# Recognition of a Flammeovirga sorting domain by a helical minibinder

The target was a T9SS type A sorting domain-containing protein from Flammeovirga, and the sequence used may represent just one of its domains.

Target sequence: MLLEKLTLSAPKWELINWKLYPTLVTDITTIFPPNKNDKYLIEIWDLGNLKQFFSEFSEGETILDTSKWVKGTYRIDITFKEQRHSYKVLKTT

Starting binder, 68 residues: PSLDDLEFWKGIFAQAKSDDLFFKVFEMFLREFGIDASEKALKRYRKLSRRELYNFFLRKMREEIANQ

The site on the target comprised strand residues Y21, G72, T73 and K88 to K91, together with loop residues P22 to L24, K71, T92 and T93. The binder approached it with its first two helices. All structures and outcomes here, whether gains, losses or ties, were computational predictions rather than measurements.

## 1. F8→T/Q15→L

In the starting binder's first helix, F8 lay against target K88, V89 and L90. Q15 rested on target Y21, T23 and L24, hydrogen-bonding to T23 and to the backbone of T23 and L24.

The variant was far inferior by the score, and no reliable bound arrangement emerged. Losing both an aromatic surface and a hydrogen-bonding amide probably explained this, although the two changes could not be separated.

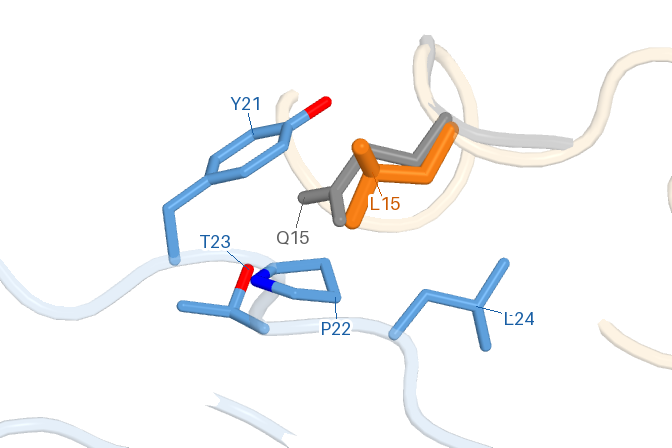
Q15→L overlaid on the earlier pose near target Y21, P22, T23 and L24, with the old side chain gray, the new one orange and target residues blue. Each close-up shows one of several predicted models, with close polar atoms joined by dashes; the text counts only contacts that most of the models share.

## 2. V25→E/M28→E

On the binder's second helix, V25 touched target L24, while M28 covered target L90 and T92.

The calculation strongly disfavored the pair and could not place the binder with confidence. Carboxylates are costly to strip of water, and the target's leucines presumably offered nothing in return.

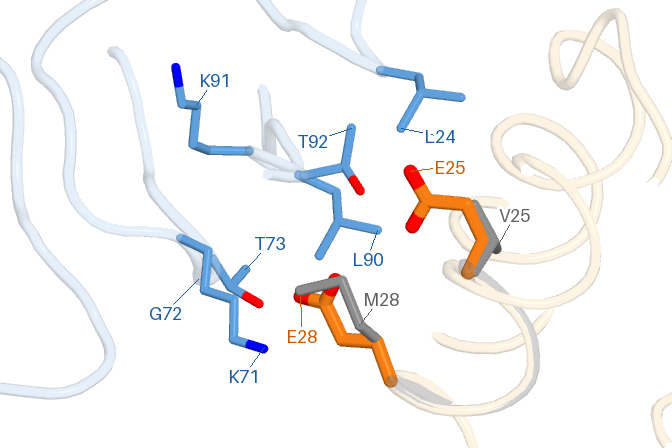
V25→E/M28→E overlaid on the earlier pose near target L24, K71, G72, T73 and L90 to T92.

## 3. Q15→E/E64→N

Binder Q15 hydrogen-bonded to the target's T23–L24 loop, whereas E64, in the fourth helix, had no lasting contact.

This variant underperformed in silico. E15 retained the hydrogen bonds and added contact with target P22, and binder K24 settled against target T93. N64 stayed clear of the target. Partial burial of a charge at position 15 might have been costly, but an effect of N64 could not be excluded.

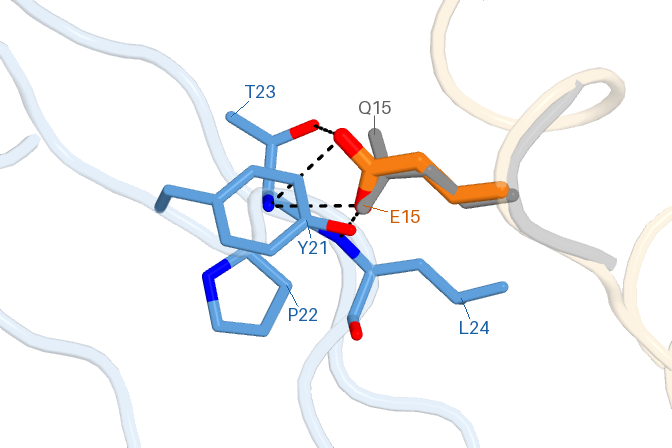
Q15→E beside target Y21, P22, T23 and L24.

## 4. A16→V

A16, in a binder loop, only grazed target L24.

The change was expected to reduce affinity. Valine made no better contact, and binder L21 lost its hold on target L24. The branched side chain may have nudged the neighboring helix out of position.

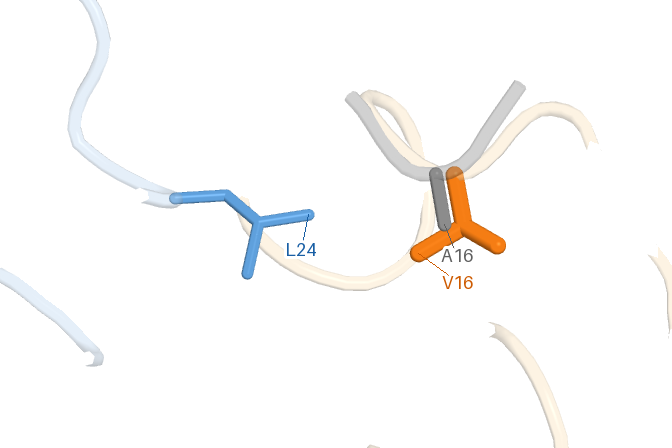
A16→V beside target L24.

## 5. K24→H

K24, on the binder's second helix, brushed target T92 and T93.

Histidine was predicted to be harmless but no improvement, so the starting design remained the current lead. H24 skimmed only T92, and one marginal contact had apparently replaced another.

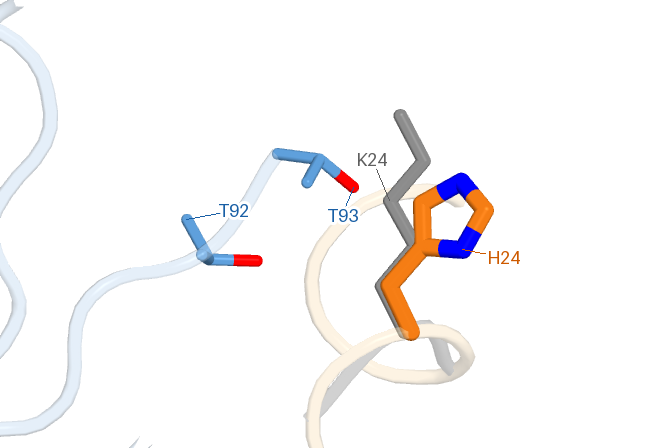
K24→H beside target T92 and T93.

## 6. Q15→V

This time binder Q15, with its hydrogen bonds to target T23 and L24, was replaced alone.

Valine was expected to reduce affinity sharply, and no convincing complex formed. Short and nonpolar, it could not supply the amide's hydrogen bonds, which suggested that they helped to locate the binder.

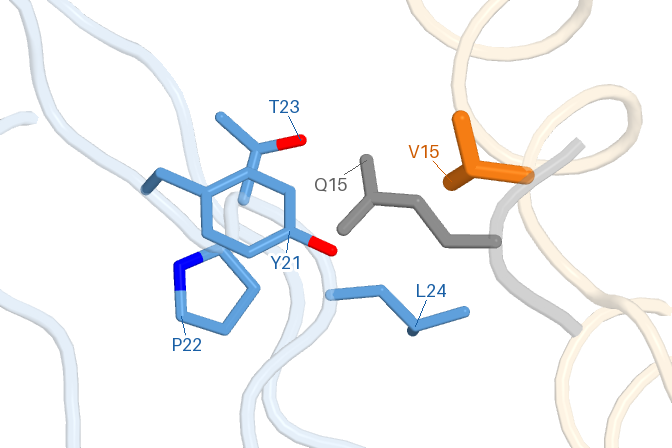
Q15→V overlaid on the earlier pose near target Y21, P22, T23 and L24.

## 7. Q15→H

The same binder glutamine, lying against target Y21, T23 and L24, gave way to a polar ring.

The variant underperformed badly in silico, leaving the binder's placement uncertain. Histidine can form hydrogen bonds, but probably lacked the reach and geometry that this loop required.

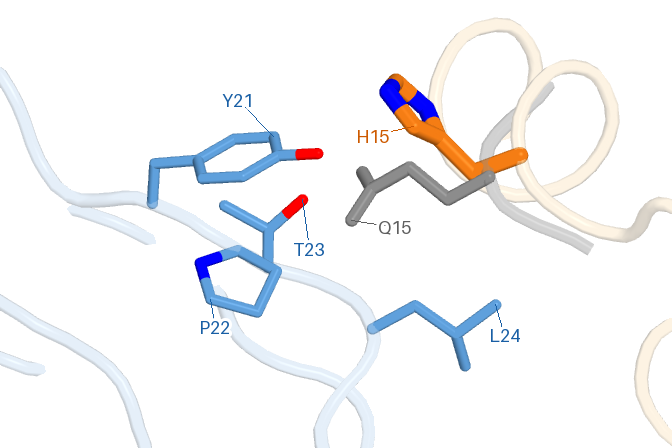
Q15→H overlaid on the earlier pose near target Y21, P22, T23 and L24.

## 8. L21→W

Binder L21, in the second helix, nestled against target L24 and T92.

Tryptophan was predicted to be very harmful. It abandoned both partners and lay against target T26 instead, as though the indole were too large for the space leucine had filled.

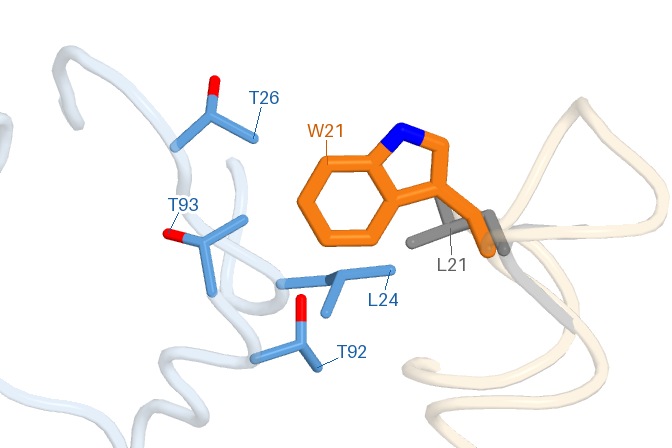
L21→W among target L24, T26, T92 and T93.

## 9. K24→R

Binder K24 had only glancing contact with target T92 and T93.

By the score, arginine was about equal to lysine and was not adopted. R24 leaned on T93 but kept the positive charge, and the closer contact seemed to add little.

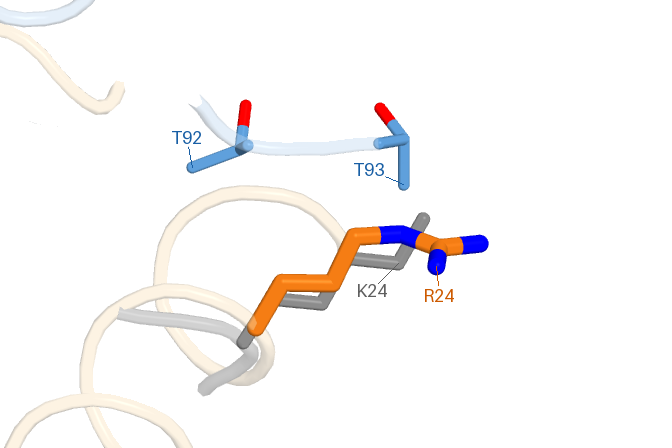
K24→R beside target T92 and T93.

## 10. G11→S/Y45→H

Neither G11 in the binder's first helix nor Y45 in its third had a persistent contact with the target.

The calculation favored this variant, which became the current lead. S11 lightly touched target T23, while H45 remained off the interface. So small a contact hardly explained the gain. Replacing flexible glycine might have steadied the helix, but neither change was tested alone.

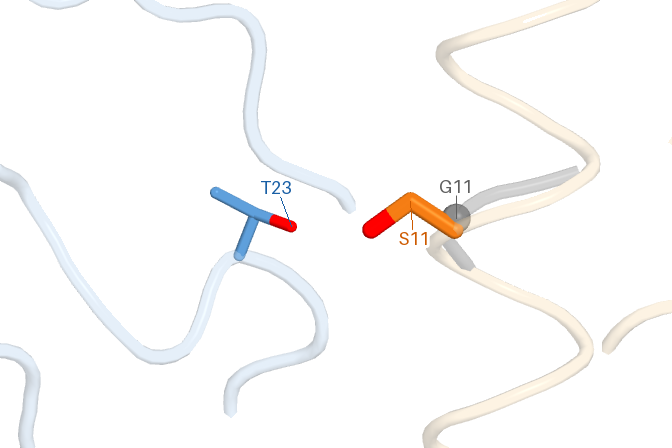
G11→S beside target T23.

## 11. V25→M

In the new lead, binder V25 still sat against target L24.

Methionine proved far inferior by the score and yielded no dependable pose. Since it preserved nonpolar character, its extra length was the likelier problem in a closely fitted spot.

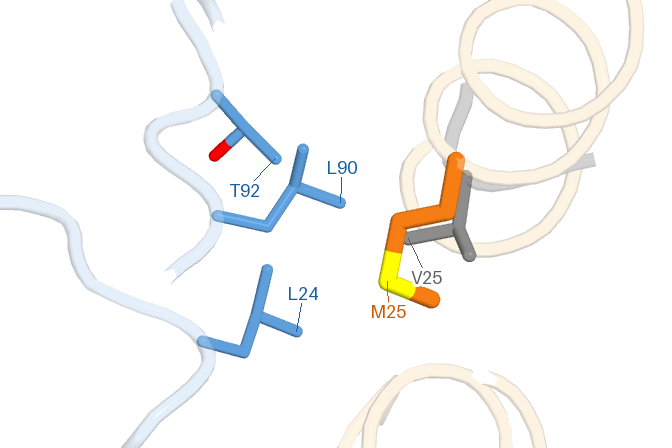
V25→M overlaid near target L24, L90 and T92.

## 12. K40→E

K40, in the binder's third helix, made no sustained contact with the target.

The charge reversal was predicted to be neutral and was not kept. E40 also stayed away from the target, which probably explained the tolerance. Binder M28 gained contact with target G72, without evident benefit.

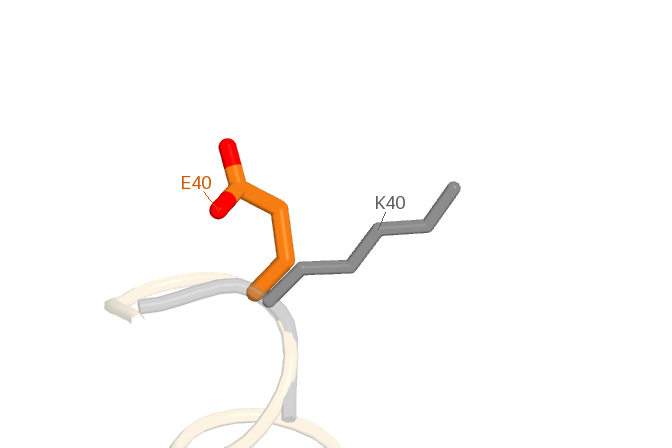
K40→E, with no target residue near enough to be drawn.

## 13. R44→K

Binder R44, on the same helix, likewise lay outside the interface.

The variant performed about as well as the current lead in silico and was set aside. K44 kept the charge and found no target partner, so little difference was plausible. Binder M28 again reached target G72.

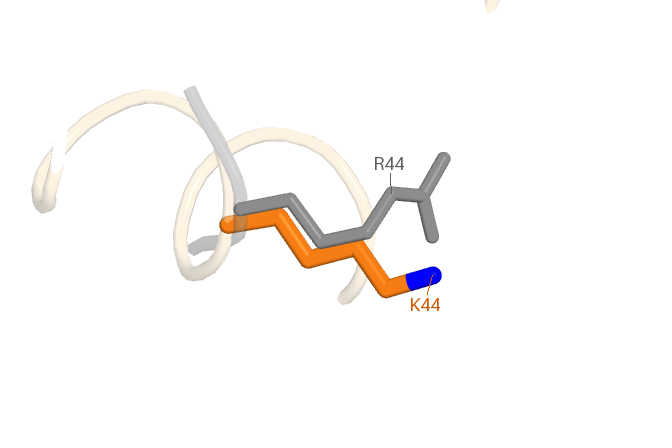
R44→K, with no target residue within drawing range.

## 14. E52→Q

E52, in the binder's fourth helix, did not engage the target consistently.

Glutamine was expected to leave affinity essentially unchanged, and the lead stood. Q52 made no steady contact either, suggesting that this charge mattered little to recognition.

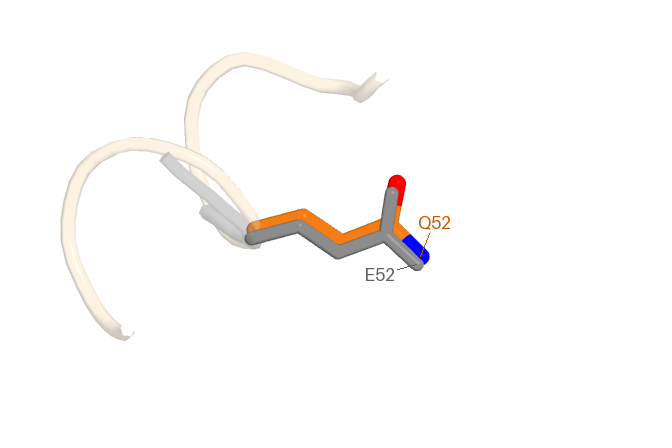
E52→Q, with no target residue close enough to appear.

## 15. L21→Y

Binder L21 bridged target L24 and T92.

Tyrosine was strongly disfavored by the calculation. It kept both contacts and even hydrogen-bonded to T92, so the contacts did not account for the result. Taken with tryptophan, it suggested that a bulky aromatic ring fitted poorly here.

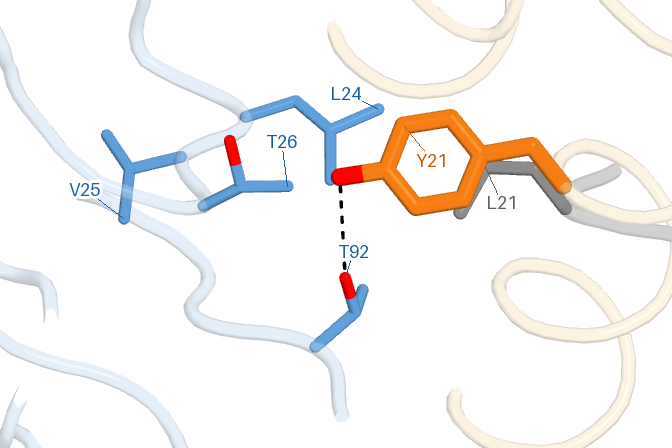
L21→Y among target L24, V25, T26 and T92.

## 16. I12→M/V25→M

Binder I12 lay across target T23, L24 and L90, and binder V25 adjoined target L24.

Together the changes were predicted to be very harmful. M12 kept isoleucine's partners, M25 touched target L24 and T92, and binder M28 reached target G72. However, binder Q15 lost its contact with target Y21 and its hydrogen bonds to T23, perhaps because the longer side chains displaced the helix. V25→M had already fared very poorly alone, so the effect of I12→M remained unknown.

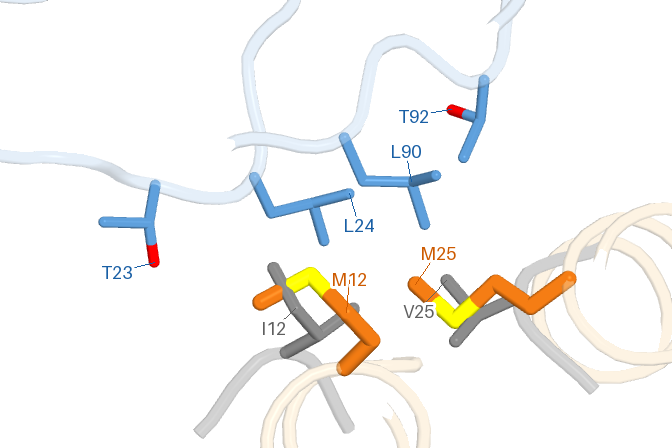
I12→M/V25→M among target T23, L24, L90 and T92.

## 17. F8→L/Q15→F

In the current lead, binder F8 rested on target K88 and V89. Binder Q15 touched target Y21 and L24 and hydrogen-bonded to the T23–L24 loop.

This variant greatly underperformed in silico, with no trustworthy bound structure. Phenylalanine could not replace the amide's hydrogen bonds, a likely cause given the other results at position 15. The contribution of F8→L was unresolved.

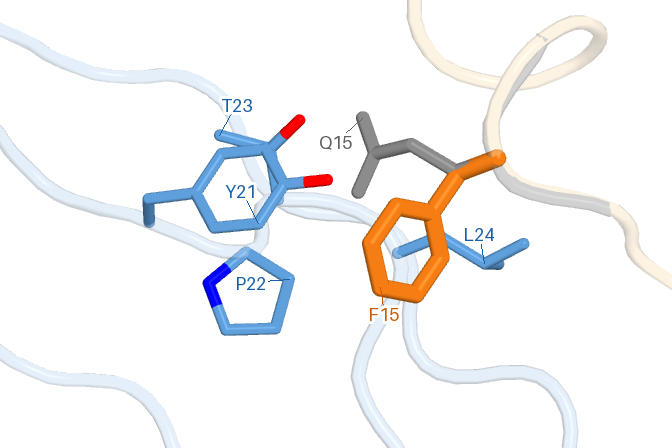
Q15→F overlaid on the earlier pose near target Y21, P22, T23 and L24.

## 18. K24→E

Binder K24 lay against target T93 in the current lead.

Glutamate was expected to enhance affinity, and the change was kept. E24 contacted target K71 and T92, formed a salt bridge with K71, and hydrogen-bonded to T93, including its backbone. A negative charge apparently complemented this edge of the site as lysine, arginine and histidine had not.

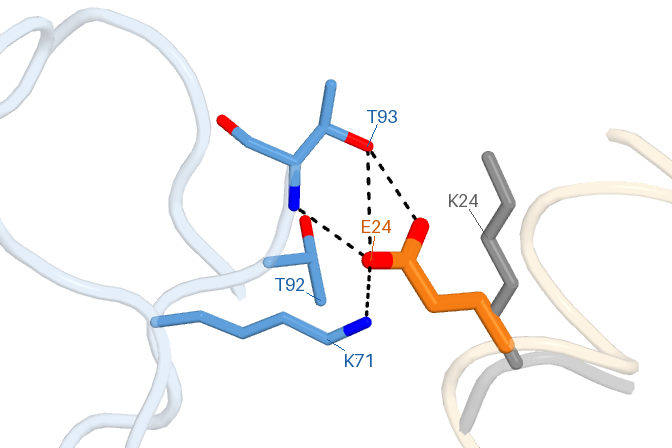
K24→E beside target K71, T92 and T93.

## The final design and what the target preferred

The best design carried G11→S/K24→E/Y45→H. It was far superior to the start by the score, and its interface was predicted with confidence.

Final binder: PSLDDLEFWKSIFAQAKSDDLFFEVFEMFLREFGIDASEKALKRHRKLSRRELYNFFLRKMREEIANQ

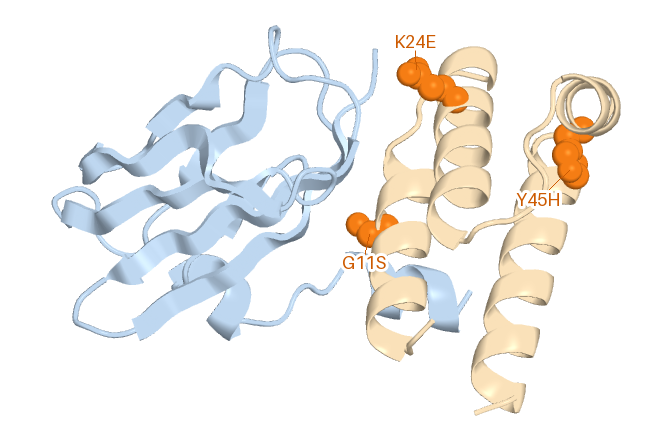
The final complex, with the target pale blue, the binder pale orange and the side chains that differ from the start as orange spheres.

The predictions favored a closely fitted nonpolar center around target L24 and L90, supplied by binder W9, I12, L21, V25 and M28, with F8 alongside on target K88 and V89. Leucine suited position 21 and valine position 25. Evidence for F8, I12 and M28 came only from contacts and paired changes, and W9 was never varied.

Around that center, the models favored specific polar partners. Binder Q15 hydrogen-bonded to the target's T23–L24 loop, and every variant that replaced it was disfavored. Acidic side chains met the target's lysines: E24 paired with K71, and the untested D5 with K88. S11 and H45 were favored as a pair, while the changes at binder positions 40, 44 and 52 made little difference.

The calculations argued against aromatic bulk at binder position 21, a longer side chain at 25, valine at 16 and paired carboxylates at 25 and 28. Acidity was favored where it met a target lysine at the rim, and disfavored over the leucines at the center.